Designing a minibinder for a MarR family regulator

The target is a DNA-binding MarR family transcriptional regulator from Microbacteriaceae.

Target sequence: MYEKFGAAHTLNGFPAATLILMRALDSNRHRIAIQAGITGSELRAMARVAEAGSLTPKQLAESMEMTTGAVTAISTRLVKAKLMHRVDHPSDRRSLFLELTPAANQLMEELYLEFEVSLGVATKDMSEEHLRICAELIVSVAAELGSIQPPSAEPGLVA

Starting binder sequence: MKVTKEEYEEGKKRIYDVLYSPKTLAGLEYLKEQGSPREKIERYLRGYQKDLKVFFELRGQEPMDELVDEIAAELLKEVLS

Computed backbone of the complex, before any changes:
Amino acid sequence: MYEKFGAAHTLNGFPAATLILMRALDSNRHRIAIQAGITGSELRAMARVAEAGSLTPKQLAESMEMTTGAVTAISTRLVKAKLMHRVDHPSDRRSLFLELTPAANQLMEELYLEFEVSLGVATKDMSEEHLRICAELIVSVAAELGSIQPPSAEPGLVA
Amino acid sequence: MKVTKEEYEEGKKRIYDVLYSPKTLAGLEYLKEQGSPREKIERYLRGYQKDLKVFFELRGQEPMDELVDEIAAELLKEVLS
């Protein structure tokens, strides 16, 4: 199967561009995780909670496609690092919610700022109409490739 | 100082290469053109300062932190003038 990935198996054009973007997004996320002193999985967990506002460990596990045990280990480390805290819900005693601390929200804000500036520089000469069409295309591609419904237009995946 | 003159000059050059890189300068100019408040521009630049500090820490050159901040302040002053 993968033996066809030589010169005849390289992607070109739009498909190749999506891989370039994916690798750049991964590289940026890796750099940010190192800067914050956390793992890539821990940063992903923070991003998912940030997008949702709060999540139960079960919801987080589903979102990350991980076991609840693995998510518990991740969230426990983030609580110890003071990047997450667990909150009781008054109407659901069987569940704890995971929420970001103020320090974690500040970190996510820094990630969004750098991301926004980089995209702003890269697209500064494009019309708003062109950018809108590009955004619609990216969302359509993400929907076809993923099963997430509906995919967020926010830069949470950069984290 | 716990670094040699050569290590100091090499570190200083790297700080300038990152902070005054085309990417960093384009980002700062973009924020300036958008009319961004000073605090936002400072926050953007702090990201690069943190990256440099991590780089030196991983190589065992912690004494460069003050120089990173000093050169960043110099750049910020140029951008806001």
């Amino acid at each position: 199967m993968y033996e066809k990935f030589g010169a005849a198996h390289t992607l070109n054009g739009f498909p190749a561009a999506t891989l370039i973007l994916m690798r750049a997004l991964d590289s940026n996320r890796h750099r940010i995780a190192i800067q914050a002193g956390i793992t890539g999985s821990e940063l992903r967990a923070m991003a998912r909670v940030a997008e949702a506002g709060s999540l139960t460990p079960k919801q987080l596990a589903e979102s990350m496609e991980m076991t609840t045990g693995a998510v518990t280990a991740i969230s426990t480390r983030l609580v110890k690092a003071k990047l997450m805290h667990r909150v009781d819900h008054p109407s659901d005693r069987r569940s704890l919610f995971l929420e970001l601390t103020p320090a974690a929200n500040q970190l996510m804000e820094e990630l969004y700022l750098e991301f926004e500036v980089s995209l702003g520089v890269a697209t500064k000469d494009m019309s708003e109409e062109h950018l809108r069409i590009c955004a619609e295309l990216i969302v359509s591609v993400a929907a076809e490739l993923g099963s997430i419904q509906p995919p967020s237009a926010e830069p949470g995946l950069v984290a | 100082m716990k670094v040699t003159k050569e290590e100091y000059e090499e570190g200083k050059k790297r700080i300038y290469d990152v902070l005054y890189s085309p990417k960093t300068l384009a980002g700062l100019e973009y924020l300036k053109e958008q009319g961004s408040p000073r605090e936002k521009i400072e926050r953007y630049l702090r990201g690069y300062q943190k990256d440099l500090k991590v780089f030196f820490e991983l190589r065992g050159q912690e004494p460069m932190d003050e120089l990173v901040d000093e050169i960043a302040a110099e750049l910020l002053k140029e951008v806001l003038s």

Every structure and outcome here comes from computation rather than measurement.

1. Q: Binder Leu31, in helix 2, rests on target Val117, and binder Arg43, in helix 3, on target Leu113. What is the expected binding outcome of L31A with R43Y? A: Probably greatly diminished binding, so the starting design remains the baseline. No reliable complex is predicted. Lost hydrophobic packing may contribute, but either replacement could be responsible.

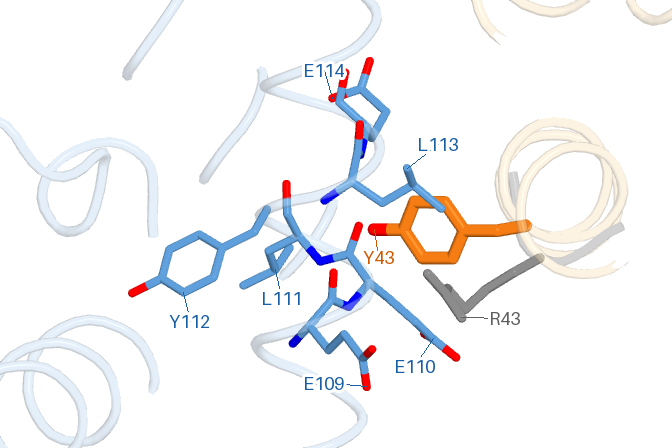
R43Y overlaid on the earlier pose near target Glu110 and Leu113, with the old side chain gray, the new one orange and target residues blue. Dashes in these pictures mark polar contacts in a single prediction; the text goes by what most predictions agree on, which may be fewer bonds.

2. Q: Binder Lys23, in helix 2, grazes target Glu114 and Ser118, while binder Tyr44, in helix 3, lies against target Leu113, Glu114 and Val117. What happens to affinity when K23L and Y44R are introduced? A: Predicted affinity falls sharply, and the baseline stays. The binder has no dependable placement, perhaps because a charged arginine poorly replaces a ring on this partly hydrophobic patch, though K23L may contribute.

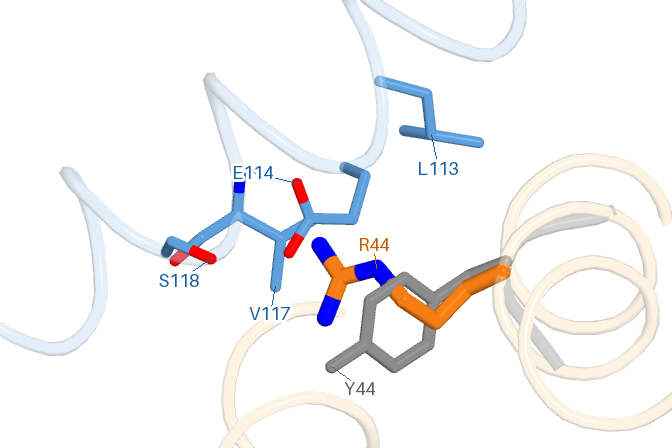
Y44R overlaid on the earlier pose near target Leu113, Glu114 and Val117.

3. Q: In binder helix 3, Gly47 brushes target Gln35, while Asp51 hydrogen-bonds to it and forms a salt bridge with target Arg31. Is G47H with D51R neutral for binding? A: No, it is predicted to be beneficial and becomes the baseline. In a shifted pose, His47 meets target Glu110 and Leu111 and hydrogen-bonds to Glu114. Arg51 keeps the Gln35 bond, reaches target Ile32 and forms a salt bridge with Glu114. These gains plausibly outweigh having binder Arg51 and Lys23 near the positive target Arg31.

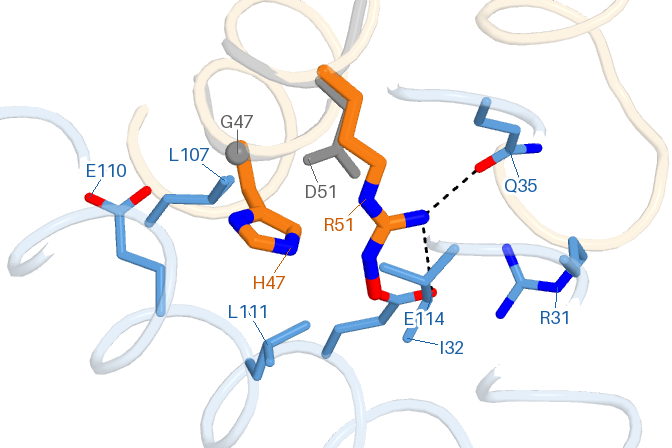
D51R and G47H near target Arg31, Gln35 and Glu114, with the old binder overlaid on the new pose.

4. Q: Binder Leu58, in helix 3, sits against target Ala81. Would ordering L58H give me a better binder? A: No, an equivalent one is predicted, so the baseline stays. His58 makes no lasting contact, but the pose shifts and binder Lys23 pairs with target Glu114, which may compensate.

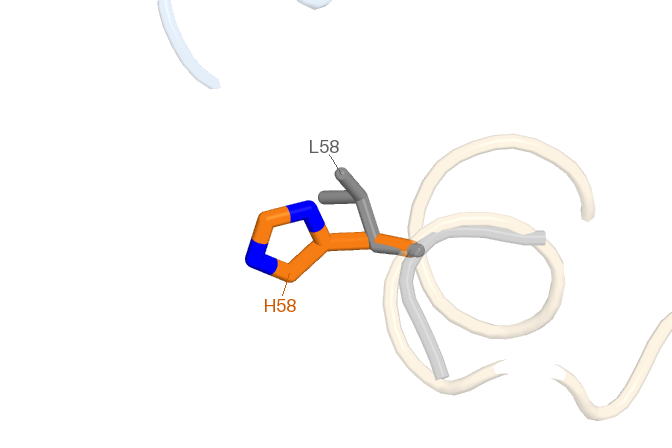
L58H, with the old binder overlaid on the new pose.

5. Q: In binder helix 3, Lys40 and Leu52 only skim target Leu113 and Gln35, respectively. Is K40Y with L52F worth synthesizing for tighter binding? A: No, it is predicted to bind far worse and is dropped. No convincing bound arrangement emerges, a loss that the faint original contacts do not explain.

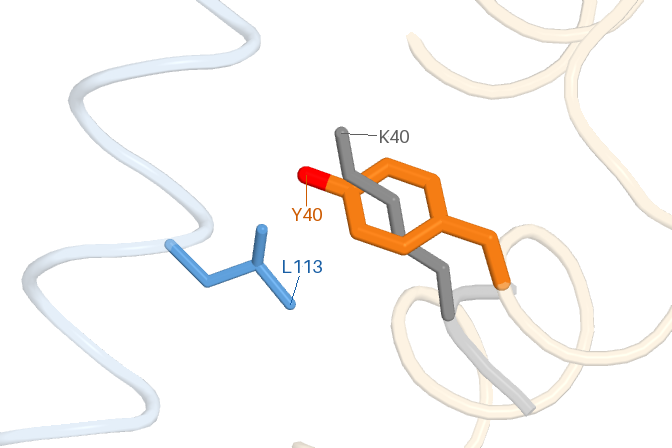
K40Y near target Leu113.

6. Q: Binder His47 touches target Glu110, Leu111 and Glu114, hydrogen-bonding to the last. What is the expected binding outcome of H47Y? A: Probably unchanged binding, so the baseline keeps histidine. The pose moves, and Tyr47 lies on target Leu111 and Glu114 while hydrogen-bonding to Gln35. One polar contact may simply substitute for another.

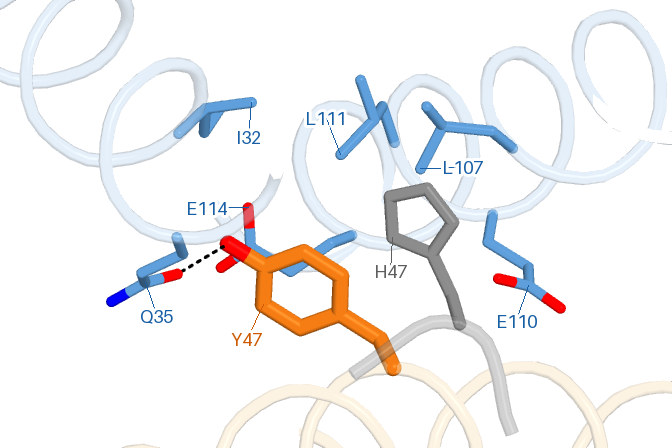
H47Y near target Gln35, Leu111 and Glu114.

7. Q: Binder Lys23 now lies against target Arg31 and hydrogen-bonds to Ser118. What happens to affinity when K23Q is introduced? A: Predicted affinity rises, and this becomes the baseline. Gln23 has no persistent target contact, so the gain probably comes from removing a positive charge beside Arg31. Relieving repulsion can be worth more than a hydrogen bond.

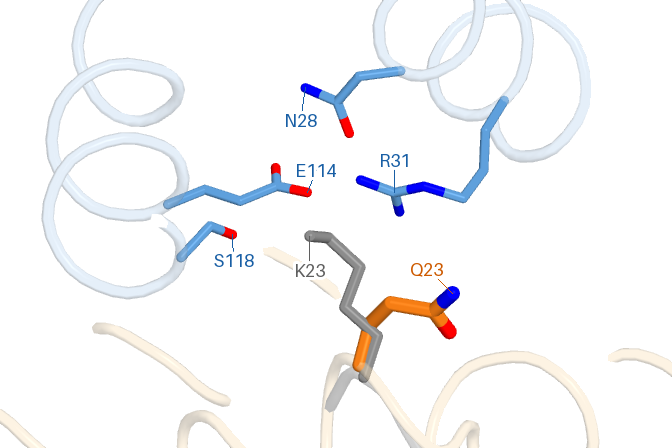
K23Q near target Arg31, Glu114 and Ser118.

8. Q: Binder Tyr44 rests on target Leu113 and Val117. Binder Phe55, also in helix 3, covers target Ala36 and Gly37, with a backbone hydrogen bond to Ala36. Is Y44W with F55Y neutral for binding? A: No, it is predicted to be severely detrimental, and the baseline stands. The complex cannot be modelled reliably. Both replacements stay aromatic, so added bulk or the new hydroxyl may fit poorly.

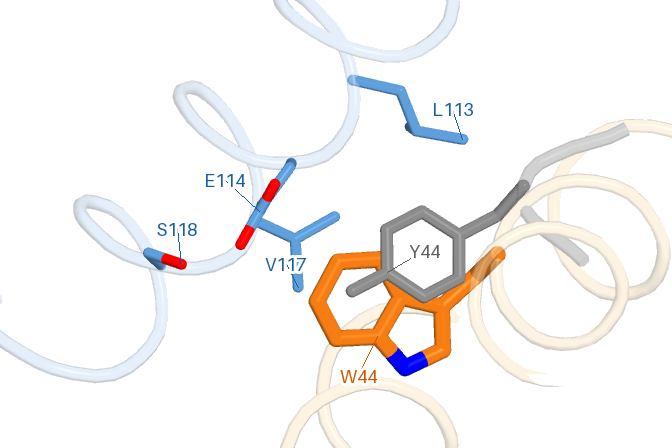
Y44W near target Leu113, Glu114 and Val117.

9. Q: Binder His47 hydrogen-bonds to target Glu114, and binder Phe55 lies over target Ala36 and Gly37. Would ordering H47F with F55M give me a better binder? A: No, a worse one is predicted, and neither replacement is kept. In a shifted pose, Phe47 retains the histidine's packing without its hydrogen bond, while Met55 loses steady contact. Losing the ring at 55 is a plausible cause, though it is not isolated.

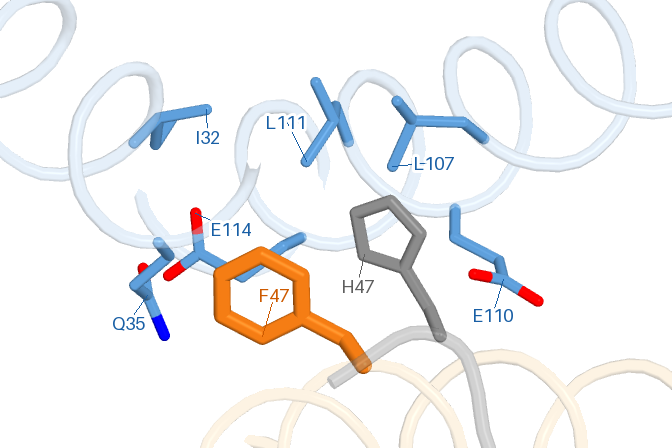
H47F near target Gln35, Glu110, Leu111 and Glu114.

10. Q: In binder helix 2, Ala26 and Leu31 contact target Val121 and Val117, respectively. Is A26L with L31V worth synthesizing for tighter binding? A: No, predicted binding is much worse, so the baseline stays. No trustworthy pose is found. Leucine may crowd Val121, or the shorter, branched valine may fall short of Val117 and suit the helix less well.

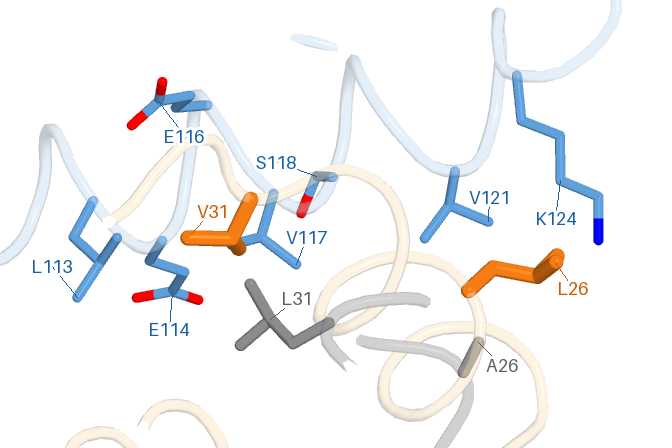
A26L and L31V overlaid on the earlier pose near target Val117 and Val121.

11. Q: Binder Val54, in helix 3, touches target Ala36 and Leu83, while Gln61, in a binder loop, has no regular partner on the target. What is the expected binding outcome of V54L with Q61M? A: Probably improved binding, and both join the baseline. Leu54 retains only the Leu83 contact, and Met61 gains none. Leucine may fit that hydrophobic spot or support the helix better, but the contacts do not explain the gain.

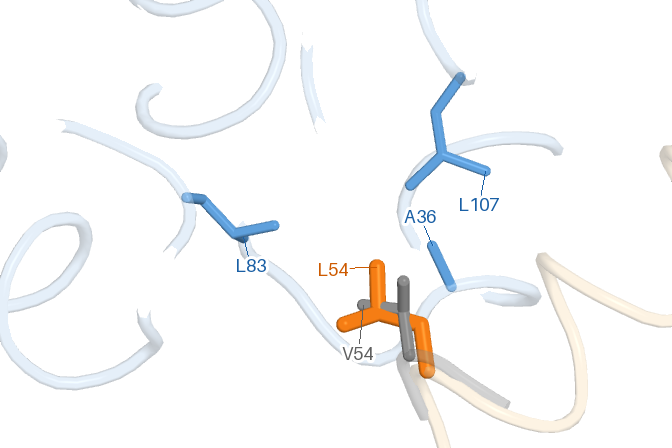
V54L near target Ala36, Leu83 and Leu107.

12. Q: Binder His47 still meets target Glu110, Leu111 and Glu114. One turn along, binder Lys50 hydrogen-bonds to target Gln106 and forms a salt bridge with Glu110. What happens to affinity when H47G and K50L are introduced? A: Predicted affinity rises, giving a new baseline. Gly47 makes little contact, Leu50 settles against target Gln106 and Leu107, and binder Arg43 takes up a salt bridge with Glu110. The pair seems to add hydrophobic packing while preserving charge pairing, and the histidine proves dispensable here.

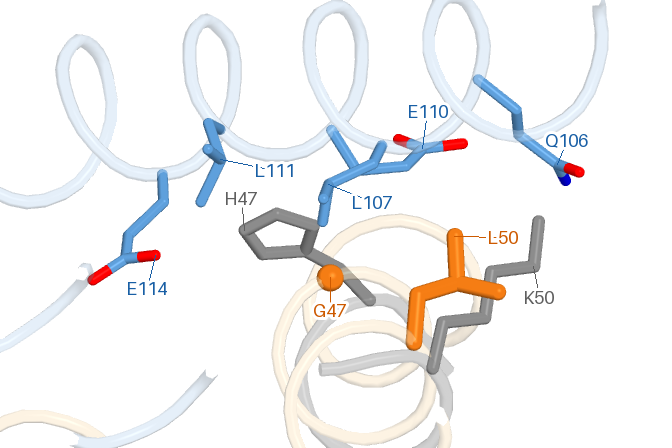
H47G and K50L near target Gln106, Leu107 and Glu110.

13. Q: Binder Gly47 grazes target Leu107 and Glu110, and binder Leu52 grazes target Gln35. Is G47E with L52F neutral for binding? A: No, it is predicted to be strongly detrimental and is discarded. Glu47 presses against target Glu110 and Leu111, close to Glu114, while Phe52 finds no stable contact. Repulsion between acids is plausible, but L52F also features in the large loss at step 5.

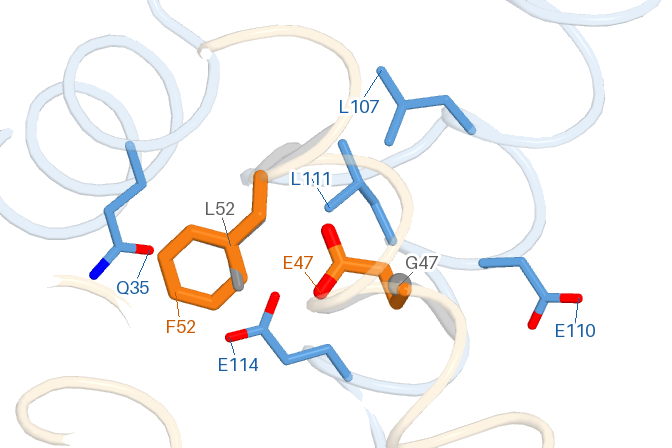
G47E and L52F near target Gln35, Glu110 and Glu114.

14. Q: Binder Val18, in helix 1, touches target Gln35, and binder Tyr48, in helix 3, leans on and hydrogen-bonds to target Glu114. Would ordering V18Y with Y48N give me a better binder? A: No, a worse one is expected, and the baseline holds. Tyr18 still touches Gln35, and Asn48 bonds there instead of to Glu114. Binder Leu50 and Arg51 lose their packing against target Leu107 and Ile32, respectively. Together these losses may explain the decline.

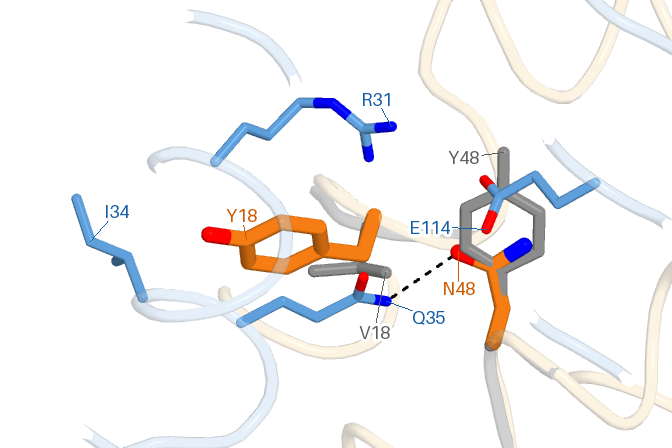
Y48N and V18Y near target Gln35 and Glu114.

15. Q: Binder Gly27, in helix 2, scarcely reaches target Val117 and Val121, and binder Leu52 brushes target Gln35. Is G27M with L52N worth synthesizing for tighter binding? A: No, it is predicted to bind worse and is not kept. Met27 engages both valines, but binder Tyr30 loses target Gly120 and Lys124, and Asn52 remains peripheral. Methionine may displace Tyr30, or Leu52 may support the binder's own fold.

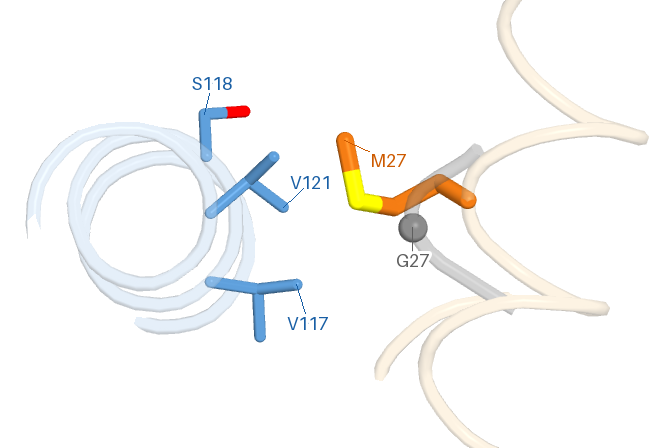
G27M near target Val117, Ser118 and Val121.

16. Q: Binder Gln23 has no consistent target contact. What is the expected binding outcome of Q23N? A: Probably unchanged binding, so glutamine stays. Asn23 only brushes target Arg31, and either neutral amide presumably avoids repelling it.

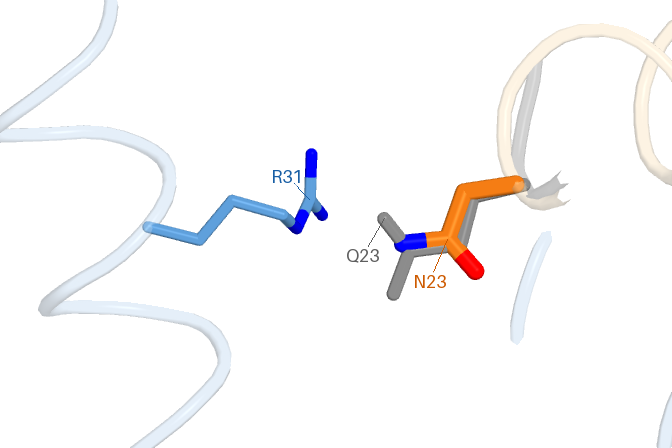
Q23N near target Arg31.

17. Q: Binder Tyr48 packs against and hydrogen-bonds to target Glu114. What happens to affinity when Y48K is introduced? A: Predicted affinity holds steady, and the baseline is unchanged. Lys48 forms a salt bridge with Glu114 but also approaches target Arg31, so attraction and repulsion may cancel.

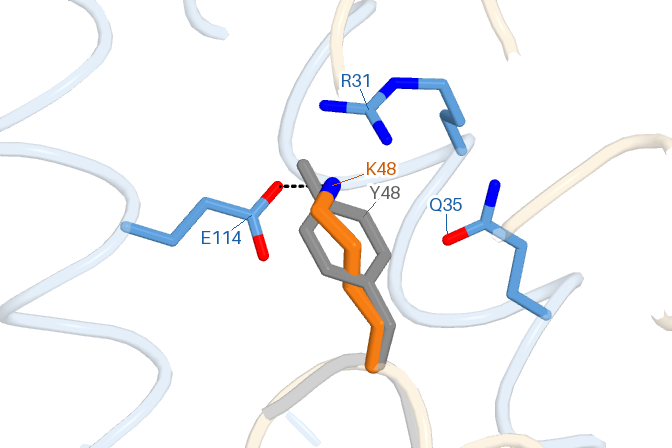
Y48K near target Arg31, Gln35 and Glu114.

18. Q: Binder Arg14, in helix 1, skims target Ile34 and Gln35, while binder Tyr48 bonds to target Glu114. Is R14H with Y48R neutral for binding? A: Yes, it is predicted to be neutral and is not carried forward. His14 touches Gln35 and hydrogen-bonds to its backbone, and Arg48 forms a salt bridge with Glu114. Such polar contacts may only repay the cost of shedding water.

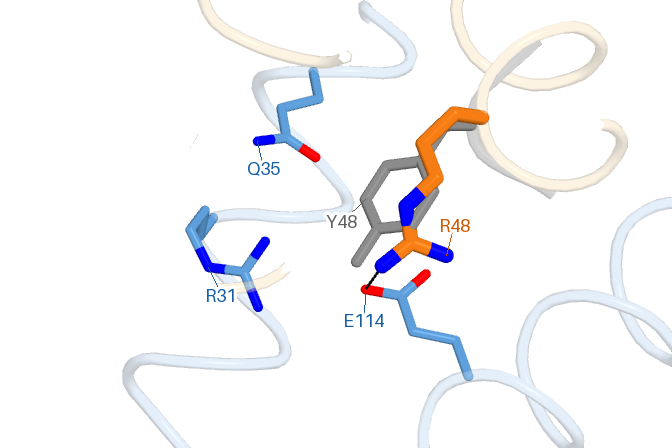
Y48R near target Arg31, Gln35 and Glu114.

19. Q: Binder Gln23 lacks a steady target partner, and binder Leu50 rests on target Gln106 and Leu107. Would ordering Q23I with L50I give me a better binder? A: No, an equivalent one is predicted, so the baseline stays. Ile23 touches target Arg31, and Ile50 keeps both of leucine's contacts. This suggests some freedom of shape, with 23 still uncharged and 50 still hydrophobic.

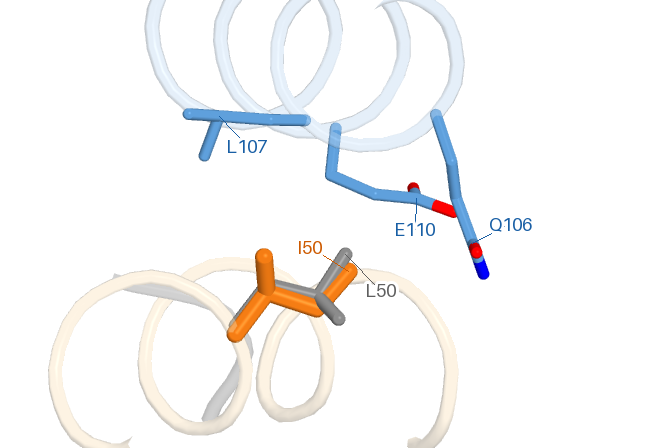
L50I near target Gln106, Leu107 and Glu110.

The best design is the baseline from step 12, which is predicted to bind far better than the start, with a confidently modelled interface. It carries K23Q, K50L, D51R, V54L and Q61M, with position 47 back to glycine.

Final binder sequence: MKVTKEEYEEGKKRIYDVLYSPQTLAGLEYLKEQGSPREKIERYLRGYQLRLKLFFELRGMEPMDELVDEIAAELLKEVLS

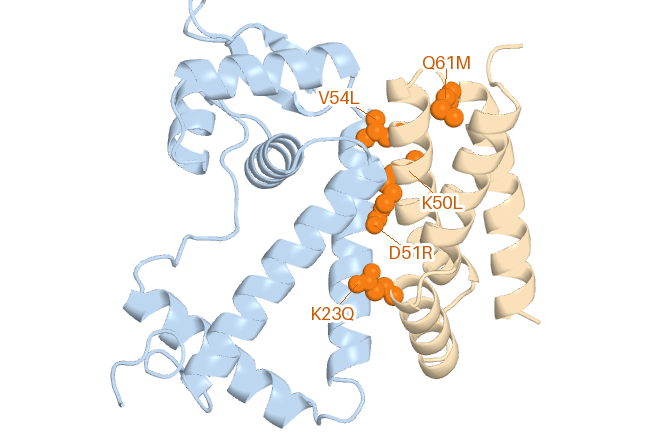
The whole final complex, with the target pale blue, the binder pale orange and side chains that differ from the start as orange spheres.

For this target, the predictions favor hydrophobic side chains along binder helix 3: leucine or isoleucine at 50 against target Leu107, leucine at 54 against target Leu83, and phenylalanine at 55 over target Ala36 and Gly37. They also favor keeping binder Tyr30, Leu31 and Tyr44 around target Val117 and Val121, with small residues at binder positions 26 and 27.

The favored polar contacts center on two target acids. Binder Arg43 and Arg46 pair with target Glu110, while binder Arg51 pairs with target Glu114 and hydrogen-bonds to Gln35. Binder position 48 accepts tyrosine, lysine or arginine, all long enough to reach Glu114, and position 23 does best uncharged.

The predictions argue against lysine at binder position 23 and, less certainly, against an acid at 47, shorter side chains at 31 or 48, and replacing Tyr44, Leu52 or Phe55. Those latter warnings, like the gains involving 50, 51 and 54, come from paired replacements whose individual effects remain unresolved.